The target was a lipocalin family protein from Cellulophaga.

Target sequence: MKKLNVFTTLFVALTFFSCSSDDDSKKEVDYSALIIGEWNFKSQAVNGVNEEFPDECHKDFEYQTYKANGTYQQTEFENHSGNGCEEVTPSIGTWSVNDNILNLTSNGEGFIITLTKLDENTMIWDIDFDYDGDGTLDKYTQELTRKN

Starting binder: QHLYFISKNGNFSYFTLRRYKTQFKKVEKELIEYGLGEEIKEIAEEYGIELNLKPDVFVGDLVHLIRKLLKKDPQKAVEVVEKVFEIYRKVKQ

All structures and effects on binding described here came from a prediction model, not from laboratory measurement.

The first step paired F5V with R67N, and predicted affinity decreased. Binder Phe5 had rested against target Glu109, while Arg67 had formed salt bridges with target Glu76 and Glu78. The variant could not be placed reliably. A short, neutral asparagine cannot replace those charge pairs, though either swap could have been responsible.

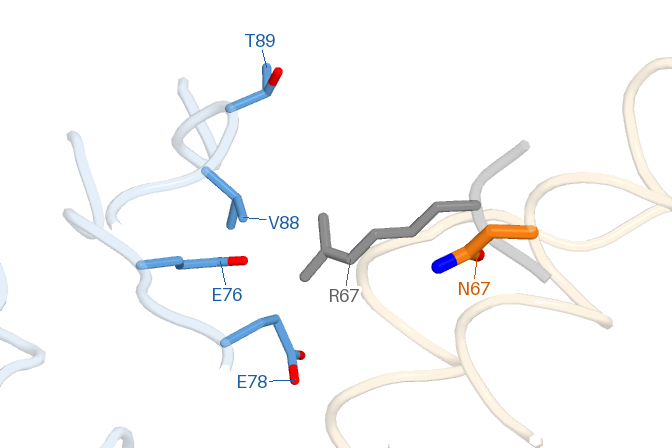
R67N near target Glu76 and Glu78, with the old side chain gray, the new one orange and target residues blue. These views use one predicted model apiece and draw its polar contacts as dashes; the text goes by what most predictions agree on, which may be fewer bonds.

With H64Q and F85N, the modelled interface deteriorated sharply. In the reference, still the starting design, binder His64 in helix 4 leaned on target His80, and Phe85 in helix 5 lay against target Asp132. Replacing both rings with amides may have removed useful packing surface, and no dependable binding mode remained.

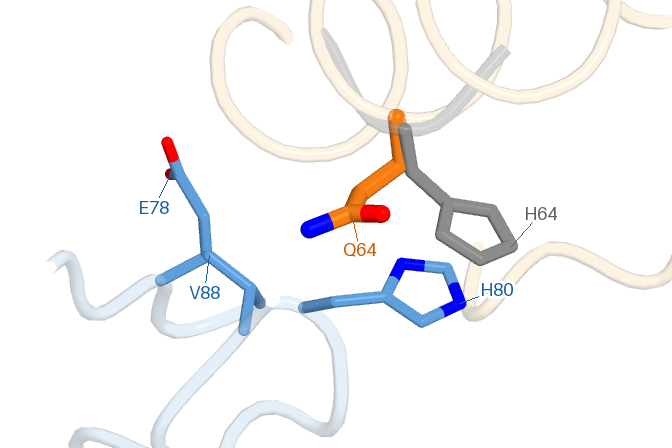
H64Q near target Glu78 and His80, with the variant laid onto the earlier design's pose.

Next came R18A, R19G and K92E, which left predicted affinity about level. Binder Arg18 gave up contacts with target Phe41, His58 and Glu62, Arg19 its packing against Phe129 and Tyr131, and Lys92 its salt bridges to Asp132 and Asp134. The small replacements in helix 2 only grazed the target, and Glu92 made no lasting contact. These long cations seemed collectively dispensable in this pose, but the variant was not adopted.

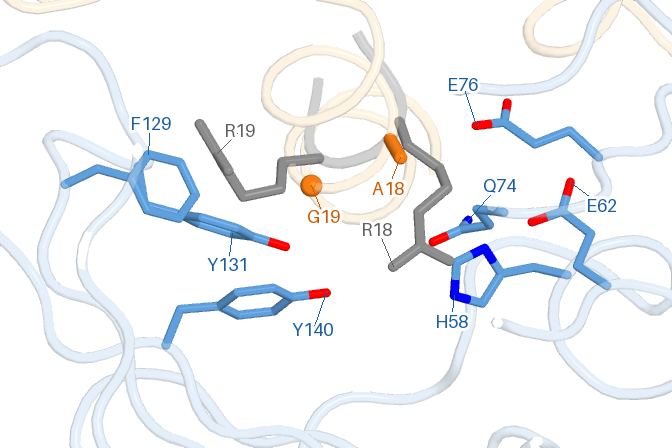
R18A and R19G among target His58, Glu62, Phe129 and Tyr131.

Q1T was computed to be neutral as well. Neither side chain at the binder's N-terminus engaged the target consistently, so the reference stayed as it was.

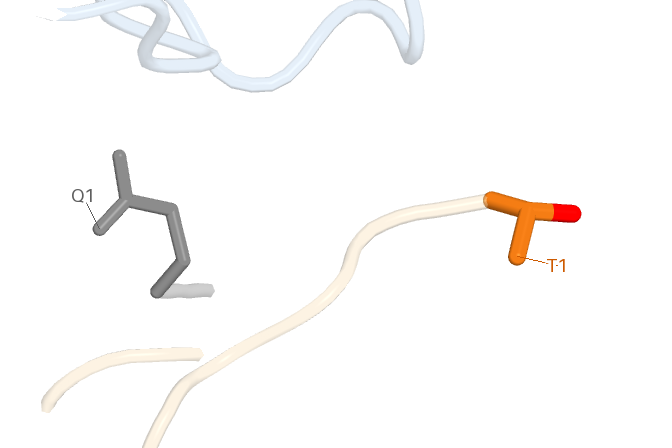
Q1T, with the old binder laid onto the new pose and no target residue close enough to draw.

Combining L51I, Y88W and K92R also made little difference by the score. Binder Trp88 lay against target Asp132 as the tyrosine had, Ile51 lost a faint contact with His80, and Arg92 did not reproduce the lysine's salt bridges despite its charge. The pose shifted, trading some contacts for others, and the swaps were dropped.

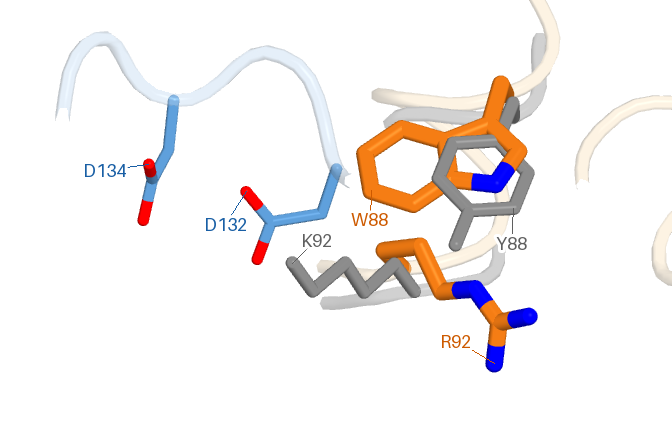
K92R and Y88W beside target Asp132 and Asp134.

The following step introduced H2Y, F5Y and R18P, and predicted affinity increased. Binder Tyr2 stayed clear of the target, Tyr5 left Glu109 to brush Asp130, and Pro18 kept only light contacts where the arginine had been. As the pose moved, binder Arg19 left target Phe129 and Tyr131 to meet Trp125 and hydrogen-bond to Gln74. Proline may suit this position early in helix 2 by stiffening the backbone, but no swap could be credited alone. All three entered the new reference.

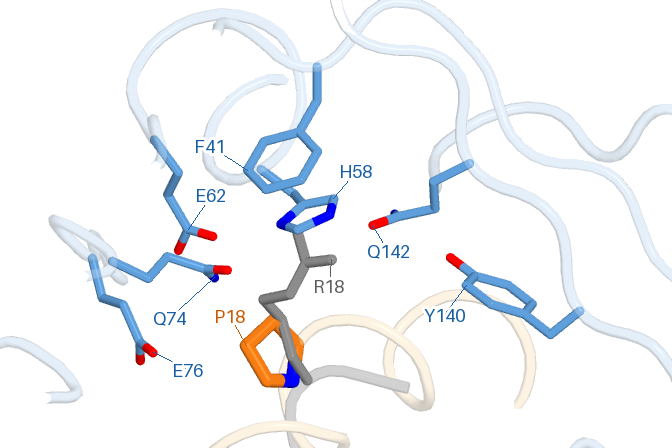
R18P near target Phe41, His58, Glu62, Gln74 and Glu76.

G60R on this reference was computed to be strongly unfavorable. Binder Gly60, in helix 4, had just skimmed target Asn79 and His80, and with arginine the model found no trustworthy complex. In this arrangement there may have been too little room for a long side chain.

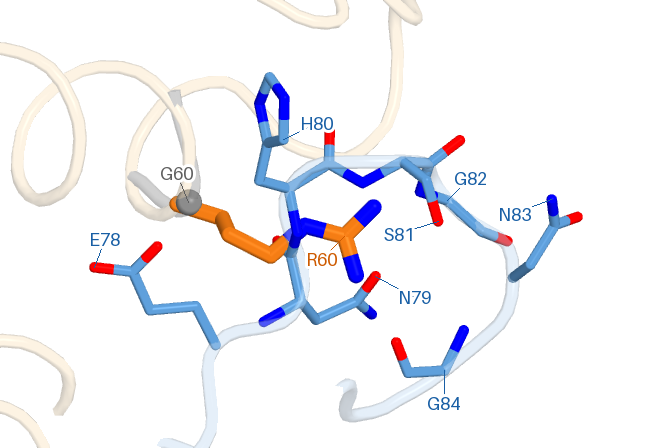
G60R beside target Asn79, His80 and Ser81, with the variant laid onto the earlier design's pose.

Y14L, R67K and F85A together were far inferior by the score, and the binder's placement became uncertain. Binder Tyr14 had touched target Asn107, Arg67 had bridged to Glu76 and Glu78, and Phe85 had covered Tyr131, Asp132 and Gly133. Lysine retains the charge but lacks arginine's broad hydrogen-bonding group, while alanine removes the ring altogether. Both positions had featured in earlier setbacks, though never in isolation.

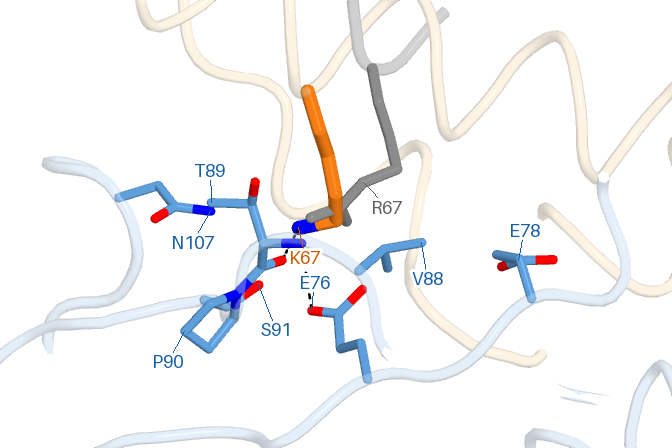
R67K near target Glu76, Glu78 and Thr89.

After F12L, E50R and G60V, predicted affinity fell steeply, again without a credible pose. The original binder residues had only glancing contacts: Phe12 with target Glu109, Glu50 with His80, and Gly60 with Asn79 and His80. Crowding by the branched valine was one possibility, but such light contacts did not explain the loss.

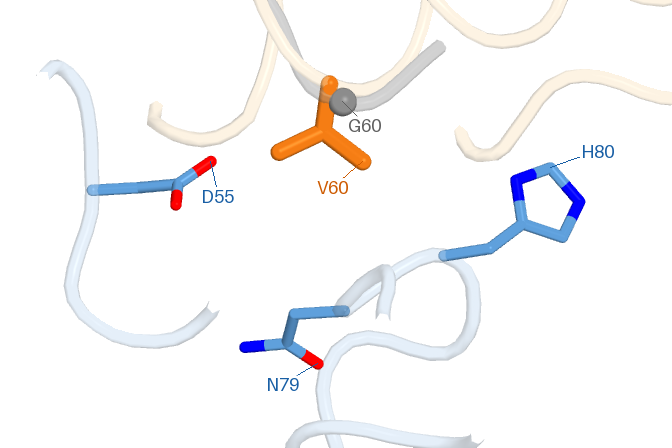
G60V near target Asp55, Asn79 and His80.

With Y14E and K21E, the modelled interface improved. In the binder loop before helix 2, Glu14 turned the tyrosine's packing against target Asn107 into a hydrogen bond, and its backbone bonded to Ser91. Glu21 settled against target Pro54 and His58, hydrogen-bonding to the latter, where lysine had made only passing contact. These gains apparently outweighed placing Glu21 near the like charge of target Asp55. The pair was carried forward, their separate contributions unresolved.

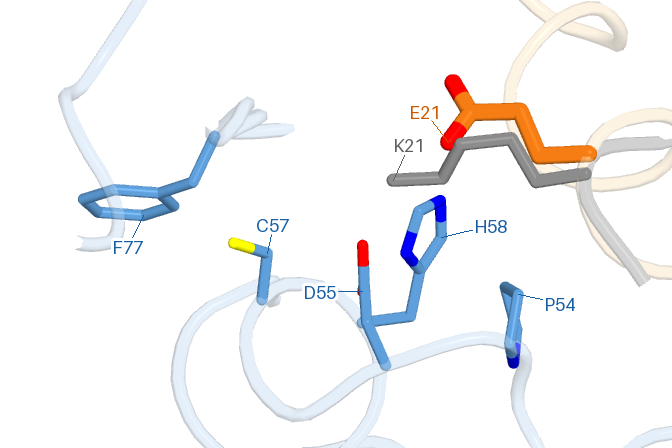
K21E beside target Pro54, Asp55 and His58.

S7A left predicted affinity essentially unchanged. Binder Ser7, in helix 1, had no persistent target contact, and alanine merely brushed target Glu109. The reference kept its serine.

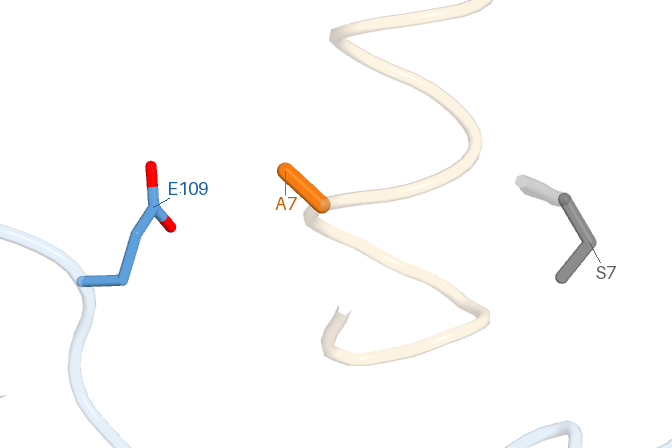
S7A near target Glu109, with the old binder laid onto the new pose.

G60R was then tried on the reference carrying Glu14 and Glu21, and was computed to be favorable. Where glycine had hardly reached, binder Arg60 lay along target Asn79 and His80 and hydrogen-bonded to the Asn79 backbone. The pose shifted, and binder Glu14 gained a hydrogen bond to target Tyr72 and packing with Gln74 and Glu76. The same swap had been very costly before the glutamates arrived, so they presumably allowed a seating that could accommodate arginine. This became the reference.

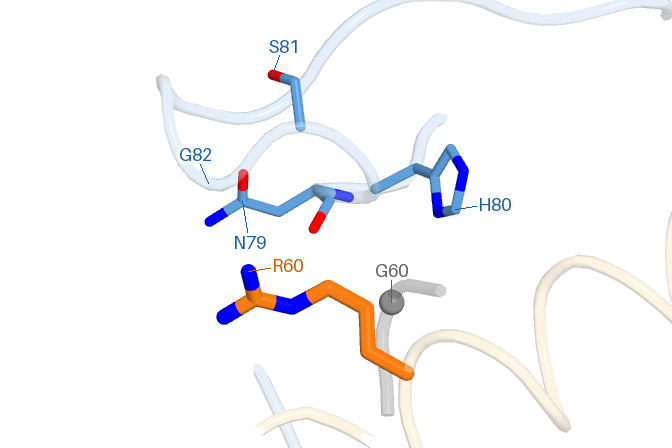
G60R beside target Asn79, His80, Ser81 and Gly82.

Shortening that loop residue with E14D decreased predicted affinity. Binder Asp14 kept the hydrogen bonds to target Tyr72 and Ser106 and added a backbone bond to Gln74. However, it lost the packing against Gln74 and Glu76, and its carboxylate sat close to that of Glu76. Glutamate's extra methylene probably supplied both contact surface and better charge placement, and it was retained.

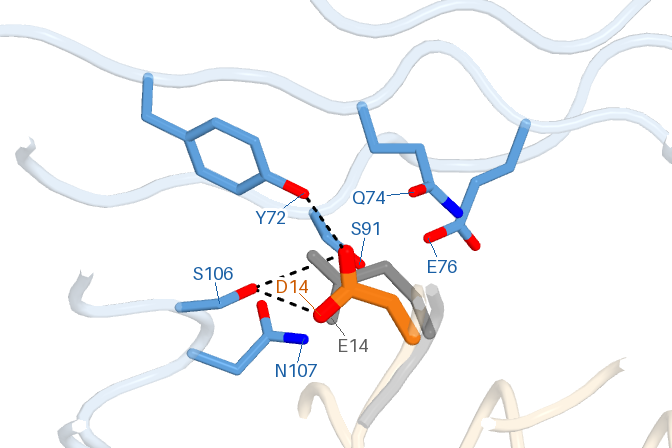
E14D among target Tyr72, Gln74, Glu76 and Ser106.

R60Y proved markedly inferior by the score. Binder Tyr60 still contacted target Asn79 and His80, reached Glu78 and hydrogen-bonded to Asp55, but the bond to the Asn79 backbone disappeared. Farther away, binder Glu14 lost its hold on target Tyr72, Gln74 and Glu76. The rigid ring seemed to gain local contact at the expense of that loop, so arginine stayed.

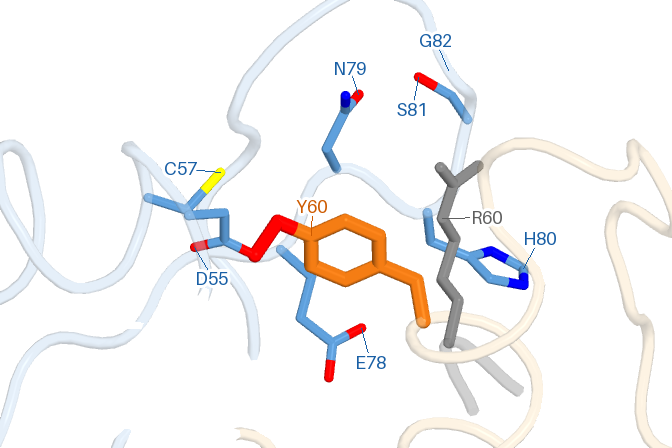
R60Y near target Asp55, Glu78, Asn79 and His80.

With G10N, E14Q and D61T, the modelled interface deteriorated badly. Binder Asn10 lost glycine's slight contact with target Phe111, and Thr61 remained marginal beside His80. Gln14 preserved only the hydrogen bond to target Ser106, while binder Phe15, Pro18 and Arg19 lost packing with target Ile113, Pro54 and Tyr131, respectively. An amide may not stand in for the carboxylate here, although losing the flexible loop glycine could also have mattered.

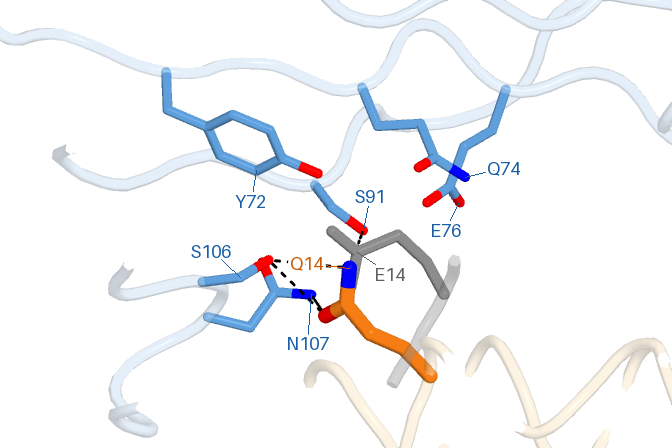
E14Q among target Tyr72, Gln74, Glu76 and Ser106.

The best design overall was therefore the one carrying H2Y, F5Y, Y14E, R18P, K21E and G60R. It was far superior to the start by the score, and its interface was predicted with confidence.

Final binder: QYLYYISKNGNFSEFTLPRYETQFKKVEKELIEYGLGEEIKEIAEEYGIELNLKPDVFVRDLVHLIRKLLKKDPQKAVEVVEKVFEIYRKVKQ

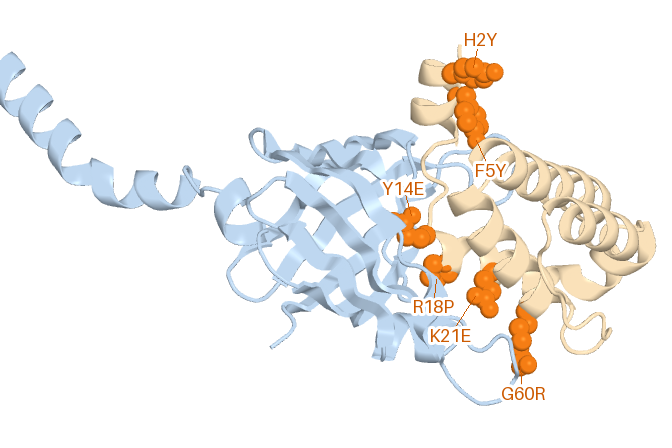
The final complex, with the target pale blue, the binder pale orange and side chains that differ from the start as orange spheres.

The predictions favored a binder loop that met the target's strands with both polar and hydrophobic chemistry. Glutamate at position 14 bonded to target Tyr72 and Ser106, and outperformed aspartate. Beside it, binder Phe15, never itself varied, nestled among target Phe41, Leu104, Phe111, Ile113 and Trp125. In helix 2, the favored design set Pro18 and Glu21 against the target's Pro54 region, with Arg19 among target Phe129, Tyr131 and Tyr140.

Along helix 4, the predictions favored arginine at position 60 against target Asn79 and His80, but only once Glu14 and Glu21 were present. They also supported keeping binder Arg67 facing the acidic Glu62, Glu76 and Glu78, His64 by target His80, and aromatic Phe85 over the target's Tyr131–Gly133 loop, though that evidence came from combined swaps. Positions 1 and 7 offered little. The changes to avoid, by these predictions, were shortening Glu14, putting tyrosine at position 60 and, less certainly, neutralizing Glu14 or replacing His64, Arg67 or Phe85.